# Side-chain replacements in a minibinder against a bacterial DUF5655 domain-containing protein

The site on this bacterial DUF5655 domain-containing protein mixes flexible, positively charged side chains with nonpolar helical surface and a proline-bearing loop. A binder must cover the nonpolar parts while compensating the polar groups for the water it displaces.

Target sequence: MAKTSGEIEKEFIDTAKEKTGKSFQDWLKLVQSSGIEKRNDILEWLKKGHGLNHLQAQLITGIYLNNGNPVYINENALLENQFSKCPEMRSVFDSISKKIISSFQGTQLIPKKTYLSFTAVREFAAINVKPNEIRLGLDLGDEPFSETLQKSKLTGPMPRISHMLVFTEANQFDKNVMALLTNSYTRTNSKK

Starting binder, 64 residues: MEEIKKKLEKMSDEELEDILEKVEDLLSVYGMPPDFEPPESWTKREIIIEYIALGIEILKELQQ

Predicted complex (target, then binder):
Amino acid sequence: MAKTSGEIEKEFIDTAKEKTGKSFQDWLKLVQSSGIEKRNDILEWLKKGHGLNHLQAQLITGIYLNNGNPVYINENALLENQFSKCPEMRSVFDSISKKIISSFQGTQLIPKKTYLSFTAVREFAAINVKPNEIRLGLDLGDEPFSETLQKSKLTGPMPRISHMLVFTEANQFDKNVMALLTNSYTRTNSKK
Amino acid sequence: MEEIKKKLEKMSDEELEDILEKVEDLLSVYGMPPDFEPPESWTKREIIIEYIALGIEILKELQQ
Repeated sequence: MAKTSGEIEKEFIDTAKEKTGKSFQDWLKLVQSSGIEKRNDILEWLKKGHGLNHLQAQLITGIYLNNGNPVYINENALLENQFSKCPEMRSVFDSISKKIISSFQGTQLIPKKTYLSFTAVREFAAINVKPNEIRLGLDLGDEPFSETLQKSKLTGPMPRISHMLVFTEANQFDKNVMALLTNSYTRTNSKK
Repeated sequence: MEEIKKKLEKMSDEELEDILEKVEDLLSVYGMPPDFEPPESWTKREIIIEYIALGIEILKELQQ
């Protein structure tokens, strides 16, 4: 019987003392006192300096960087947080997101800590939001790069995303973009 | 984990893709993918290897 991500997070909060030797709140205080601010640096410090495994480290780090609040229970906050410094891109994102979800059967928008995922069987598209642009990442394999279809510069743990398109306005999402998305969707979700 | 990464580094891209699919399927049962921020300079192969290695570590913890 598989636990959900929210149940895994809550169980660790409740059992951190037994599993690690420190209560969850003591871990948060320790991270605070370290003065470390960058996600990867906190992760490595917890793992290498304090002997935690990656799951434990990512649960502590995620909650710490979410102002002490559980991460996996509040997916809407994950989405909204990505636009707090990028409010002008919200309407562009909403337009693009609606088109992707309506066009590809089984697709869900899954907000992550640092990016937005479009996933059916597999993740076939991802979005990083910037103050003045949206980067749409795609899994296009060996497709040649060009001025418009670039090597992905998206940040986040996206093992399949290889290419990206850049949008500053919703009307740039045209038939050519839809064809590339269809290729990514088919390529990523047809192996099952 | 360093031992797992050394084994993965010897594999073909095709073998890595097969392993990635299996690790992703198992992680999806829990909704708990590995969290990390790969440097911009990393290749897709490097990101895949790290994802697999961290994913296996997470799965071992979850399946105890």

All structures and effects described here come from comparing computed models, and none is measured. Each round makes replacements in the best binder design so far.

## Round 1: G31→V, K44→S, I58→F

Binder loop residue G31 grazes target S5 and Y72. In binder helix 3, K44 rests on target R160, and I58 on target H54 and L55. Predicted affinity worsens sharply.

No reliable pose emerges, so contacts cannot explain the loss. The starting design stays.

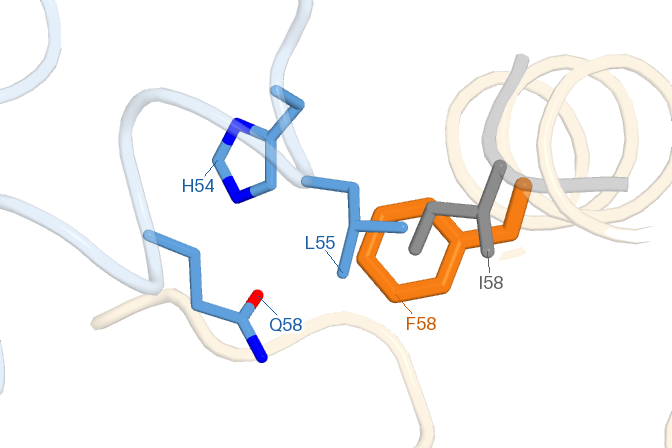
I58→F beside target H54, L55 and Q58, with the old side chain gray, the new one orange and target residues blue. In every panel, a dashed line is a polar contact in that particular model; only those that persist from model to model count as bonds in the text.

## Round 2: E21→D, M32→L, E50→Y

Binder E21, in helix 2, contacts target R122 and K192. In the loop, M32 covers target S5, I8, L55, L59 and Y72, while E50 in helix 3 has no steady partner. The effect is to weaken predicted binding greatly.

D21 pairs with target R122 and R160, L32 leaves target L55 and L59, and Y50 brushes target E44. Binder E17 loses its salt bridge to target R160, so rearranged charge pairing may contribute.

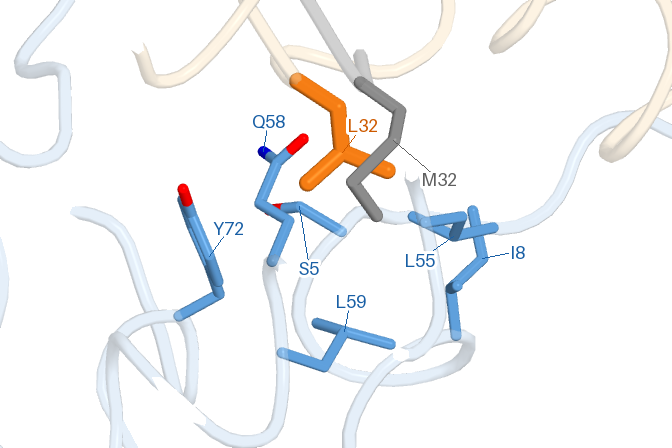
M32→L among target S5, I8, L55, L59 and Y72.

## Round 3: E21→D, E24→Q, L54→R

Binder E21 contacts target R122 and K192, its helix neighbor E24 pairs with target R122 and R160, and L54 in helix 3 lies against target H54. The predicted verdict is a large loss.

D21 pairs with both arginines, but neutral Q24 only hydrogen-bonds to target R160. R54 bridges to target E44 while approaching target K47. Lost charge and new repulsion are both plausible costs.

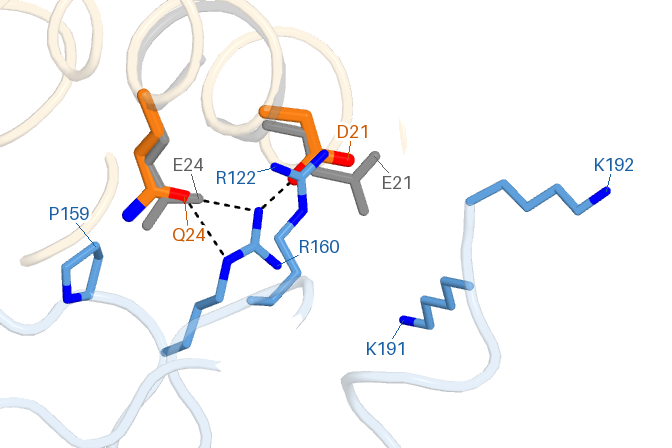
E21→D and E24→Q near target R122, R160 and K192.

## Round 4: D25→Y, V29→E

In binder helix 2, D25 forms a salt bridge with target R122, and V29 skims target A2 and K3. The replacements yield a binder predicted to be looser.

Y25 finds no lasting partner and E29 stays peripheral, so the lost bridge probably goes uncompensated.

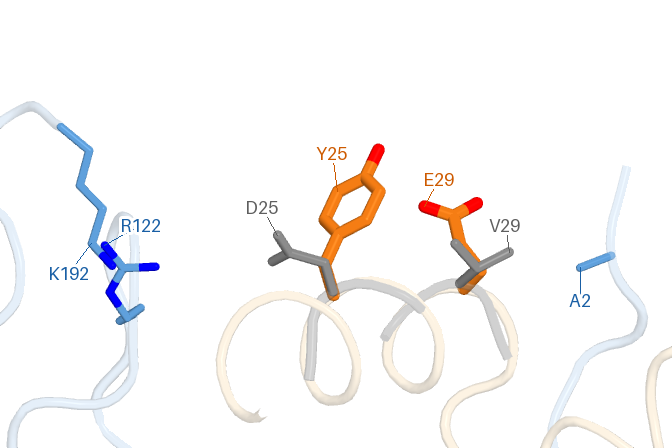
V29→E and D25→Y with target A2, R122 and K192.

## Round 5: E24→Q, P34→W, I58→Y

Binder E24 pairs with target R122 and R160, loop residue P34 grazes target Q58 and P157, and I58 meets target H54 and L55. With these replacements, the modelled grip is worse.

Q24 loses both salt bridges, W34 makes little contact, and Y58 keeps only target L55. Binder Y30 also releases target S5 and I8, suggesting that added bulk disturbs the fit.

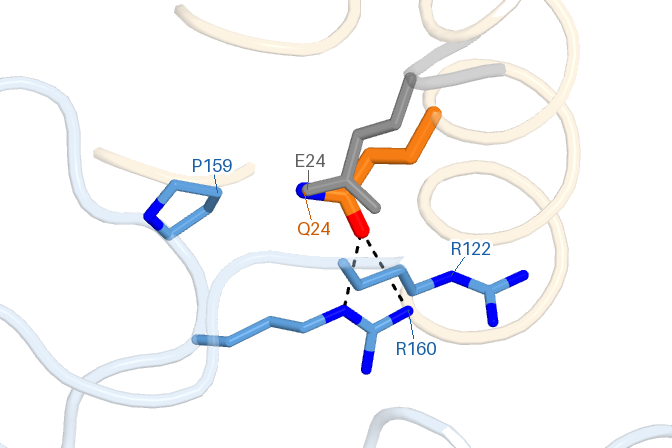
E24→Q beside target R122, P159 and R160.

## Round 6: L26→I, G31→A

Binder L26, in helix 2, has no consistent target contact, and G31 lightly touches target S5 and Y72. Predicted affinity falls steeply.

I26 remains unengaged and A31 brushes target S5, yet binder E17 and E21 lose salt bridges. Local contacts explain little. The loop may need glycine's backbone freedom, or the helix may resist a β-branched residue.

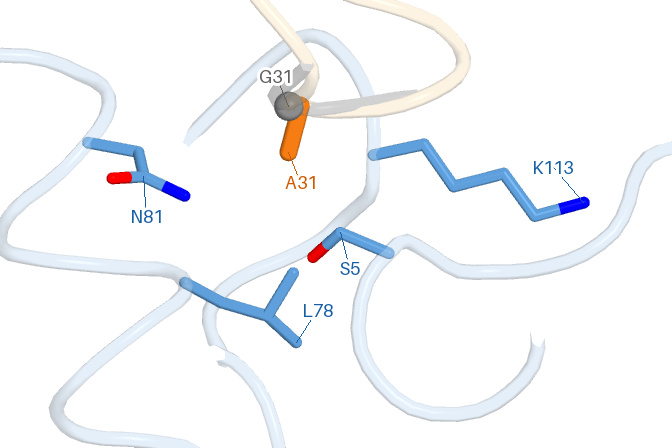
G31→A near target S5, L78, N81 and K113, with the old binder laid onto the new pose.

## Round 7: E24→Y, Y30→L

Binder E24 bridges target R122 and R160. Y30, ending helix 2, lies on target A2 and I8 and shares a backbone hydrogen bond with target S5. Replacing both greatly weakens predicted binding.

The variant cannot be placed confidently, perhaps because two anchors of one helix change together.

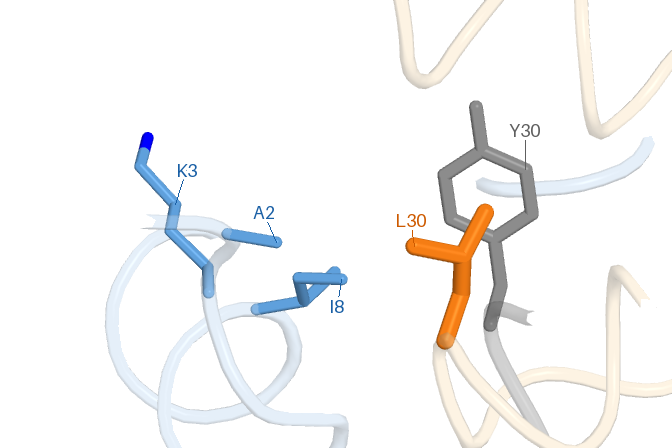
Y30→L beside target A2, K3 and I8.

## Round 8: Y51→M, E57→H

In binder helix 3, Y51 covers target P157 and P159, and E57 hydrogen-bonds to the backbone of target H54. The computed verdict is a heavy loss.

The new pose is uncertain. Aromatic rings suit proline faces and carboxylates accept backbone hydrogen bonds well, so either removal could matter.

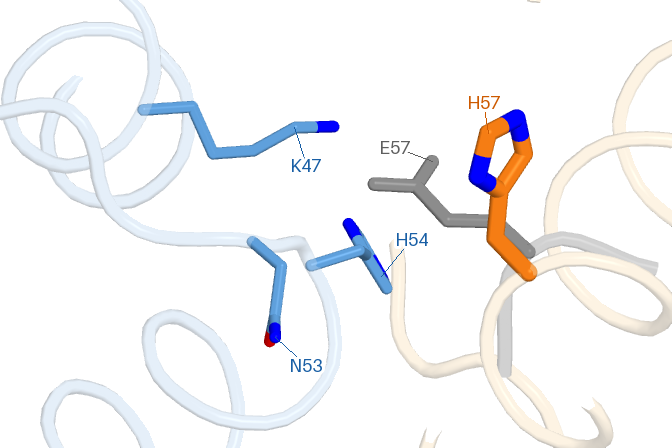
E57→H near target K47, N53 and H54.

## Round 9: I48→R, I58→V

In binder helix 3, I48 touches target P159, and I58 touches target H54 and L55. The pair yields a binder predicted to be tighter, which becomes the best design so far.

R48 retains the packing and adds a hydrogen bond to the backbone of target P159, while the smaller V58 keeps both partners. The new bond or an easier fit may outweigh the like charge of nearby target R160 and the lost bridge from binder E37 to target R39.

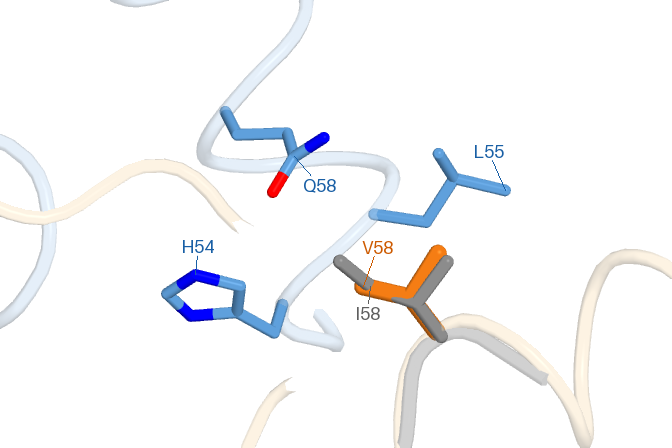
I58→V beside target H54, L55 and Q58.

## Round 10: E37→Q, P38→N, E61→R

In the binder loop, the E37 backbone bonds to target N40, and P38 rests on target G156. E61, in helix 3, engages target N53 and L55. With these replacements, the predicted grip is far worse.

No dependable pose results. Losing proline's rigidity and adding positive charge against a basic target are possible causes.

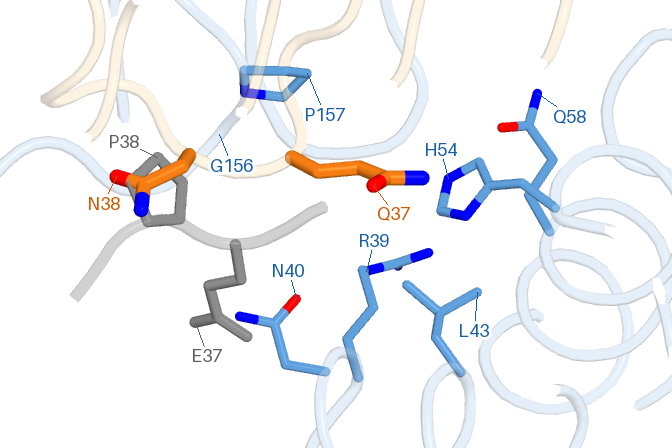
E37→Q and P38→N near target R39, N40 and G156, with the variant laid onto the earlier design's pose.

## Round 11: P34→I, L54→Q

Binder P34 skims target Q58 and P157, and L54 leans on target H54. Computed affinity worsens greatly.

I34 stays marginal, and Q54 gains a hydrogen bond to target H54. Binder Y30, however, loses target S5 and I8, which suggests that the proline may help position the preceding segment.

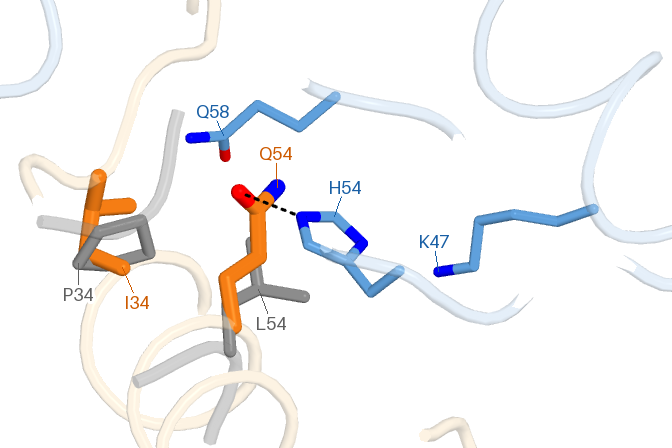
L54→Q and P34→I with target K47, H54 and Q58.

## Round 12: F36→M, R48→I, Y51→W

Binder loop residue F36 contacts target P157, R48 bonds to the backbone of target P159, and Y51 covers both prolines. The effect is much weaker predicted binding.

All three still touch their prolines, and W51 bonds to the backbone of target P157. The arginine's bond disappears and binder P38 leaves target G156, so this cluster probably fits less well.

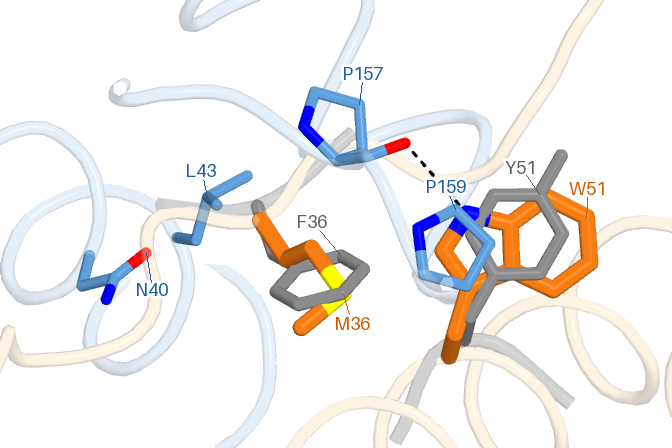
Y51→W and F36→M near target N40, L43, P157 and P159.

## Round 13: F36→Y, K44→L

Binder F36 sits on target P157. K44 now pairs with target D139 and bonds to the backbone of target R160, close to target R187. The predicted verdict is neutral, and neither replacement is kept.

Y36 preserves the proline contact, and L44 lies on target P159 and R160. Added packing and relieved repulsion may balance the lost polar bonds.

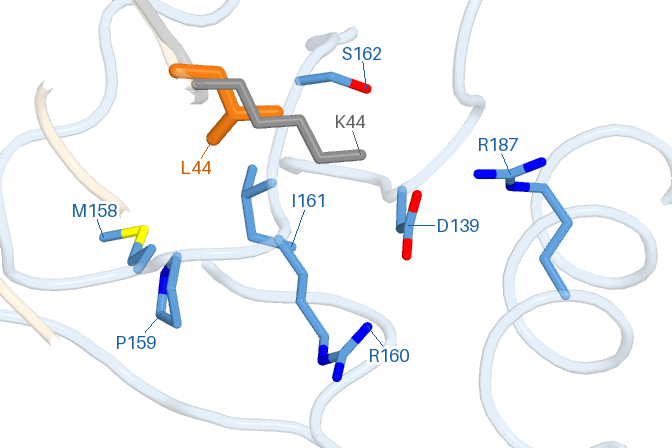
K44→L among target D139, P159, R160 and R187.

## Round 14: M32→L, P33→N, E37→D

In the binder loop, M32 covers target S5, I8, L55, L59 and Y72. The P33 and E37 backbones bond to target Q58 and N40, respectively. The replacements yield tighter predicted binding, and all three enter the best design so far.

Both backbone bonds persist. N33 reaches target P157, and D37 adds a salt bridge to target R39 and a hydrogen bond to the backbone of target G156. These gains plausibly outweigh L32 no longer reaching target L55 and L59.

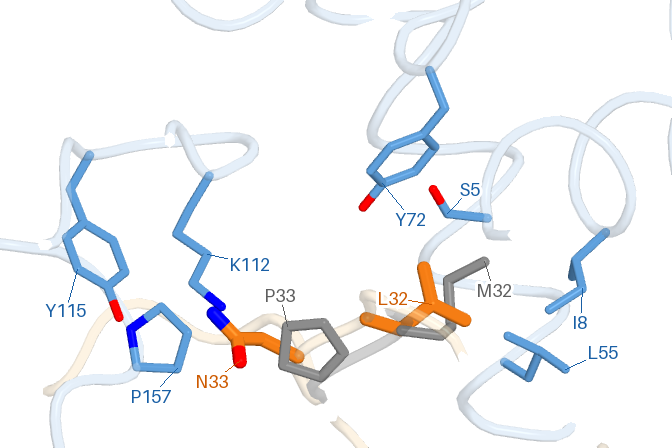
M32→L and P33→N near target S5, I8, Y72 and P157.

## Round 15: E24→Q, L32→A, L62→Q

Binder E24 pairs with target R122 and R160, and L32 covers target S5, I8 and Y72. L62, in helix 3, meets target I8 and L55. With these replacements, the expected grip is much poorer.

Q24 forfeits its salt bridges, A32 disengages, and Q62 only grazes target K3. The pose shifts, probably because charge pairing and nonpolar packing erode together.

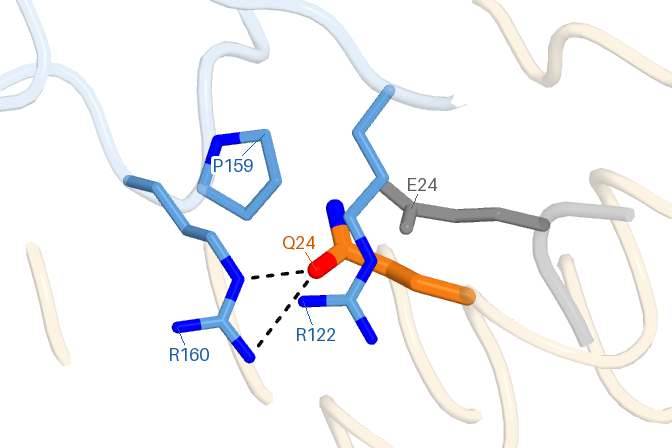
E24→Q with target R122, P159 and R160.

## Round 16: G31→I, S41→Y, E61→T

In the binder loop, G31 brushes target S5 and Y72, and S41 brushes target K151. E61 hydrogen-bonds to target N53 and touches target L55. Predicted affinity worsens.

I31 and Y41 remain marginal, while T61 keeps only target L55. Threonine may be too short to reach the asparagine, and losing glycine may strain the loop.

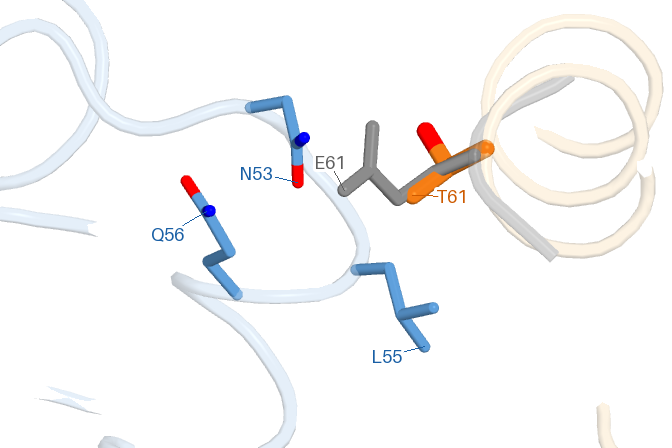
E61→T beside target N53, L55 and Q56.

## Round 17: L54→A, V58→I, E61→Q

Along binder helix 3, L54 contacts target H54, V58 contacts target H54 and L55, and E61 engages target N53 and L55. Replacing them severely weakens modelled binding.

A54 and I58 touch only target H54, while Q61 bonds to the backbone of target H54 and L55. Binder N33, D35 and D37 all lose contacts, suggesting that repacking the helix unsettles the loop.

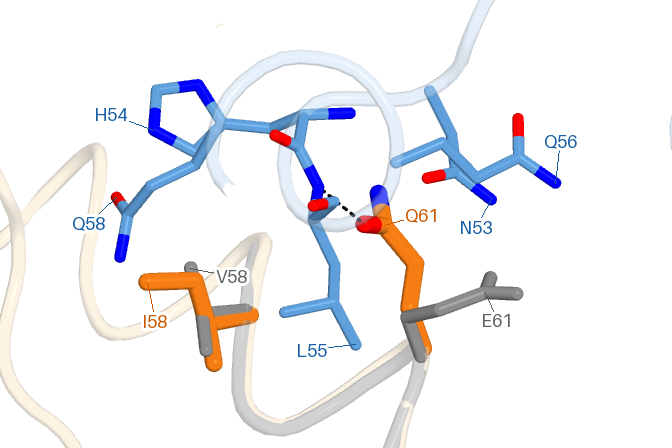
E61→Q and V58→I near target N53, H54 and L55.

## What the predictions favor

The best design comes from round 14 and carries M32→L, P33→N, E37→D, I48→R and I58→V. It is predicted to bind far better than the start, with a confidently modelled interface.

Final sequence: MEEIKKKLEKMSDEELEDILEKVEDLLSVYGLNPDFDPPESWTKREIRIEYIALGIEVLKELQQ

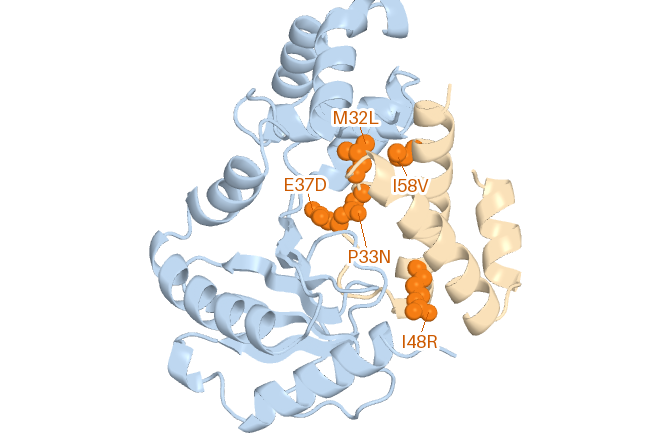
The final complex, with the target pale blue, the binder pale orange and side chains that differ from the start as orange spheres.

Because the replacements come in groups, preferences at single positions are inferences. The predictions favor acids at binder positions 17, 24 and 25, facing target R122 and R160, and aspartates at 35 and 37, facing target R39. Around target P157 and P159, they favor binder N33, an aromatic ring at 36, tyrosine at 51 and an arginine at 48 that reaches the target backbone.

Over target I8, H54 and L55, they favor packing by binder Y30, L32, L54, a compact V58 and L62, with hydrogen bonds from binder E57 and E61. They disfavor combinations that neutralize binder E24 or D25, shorten E21, replace G31 or P34, put an aromatic ring at 58, or exchange L54 or L62 for small or polar residues.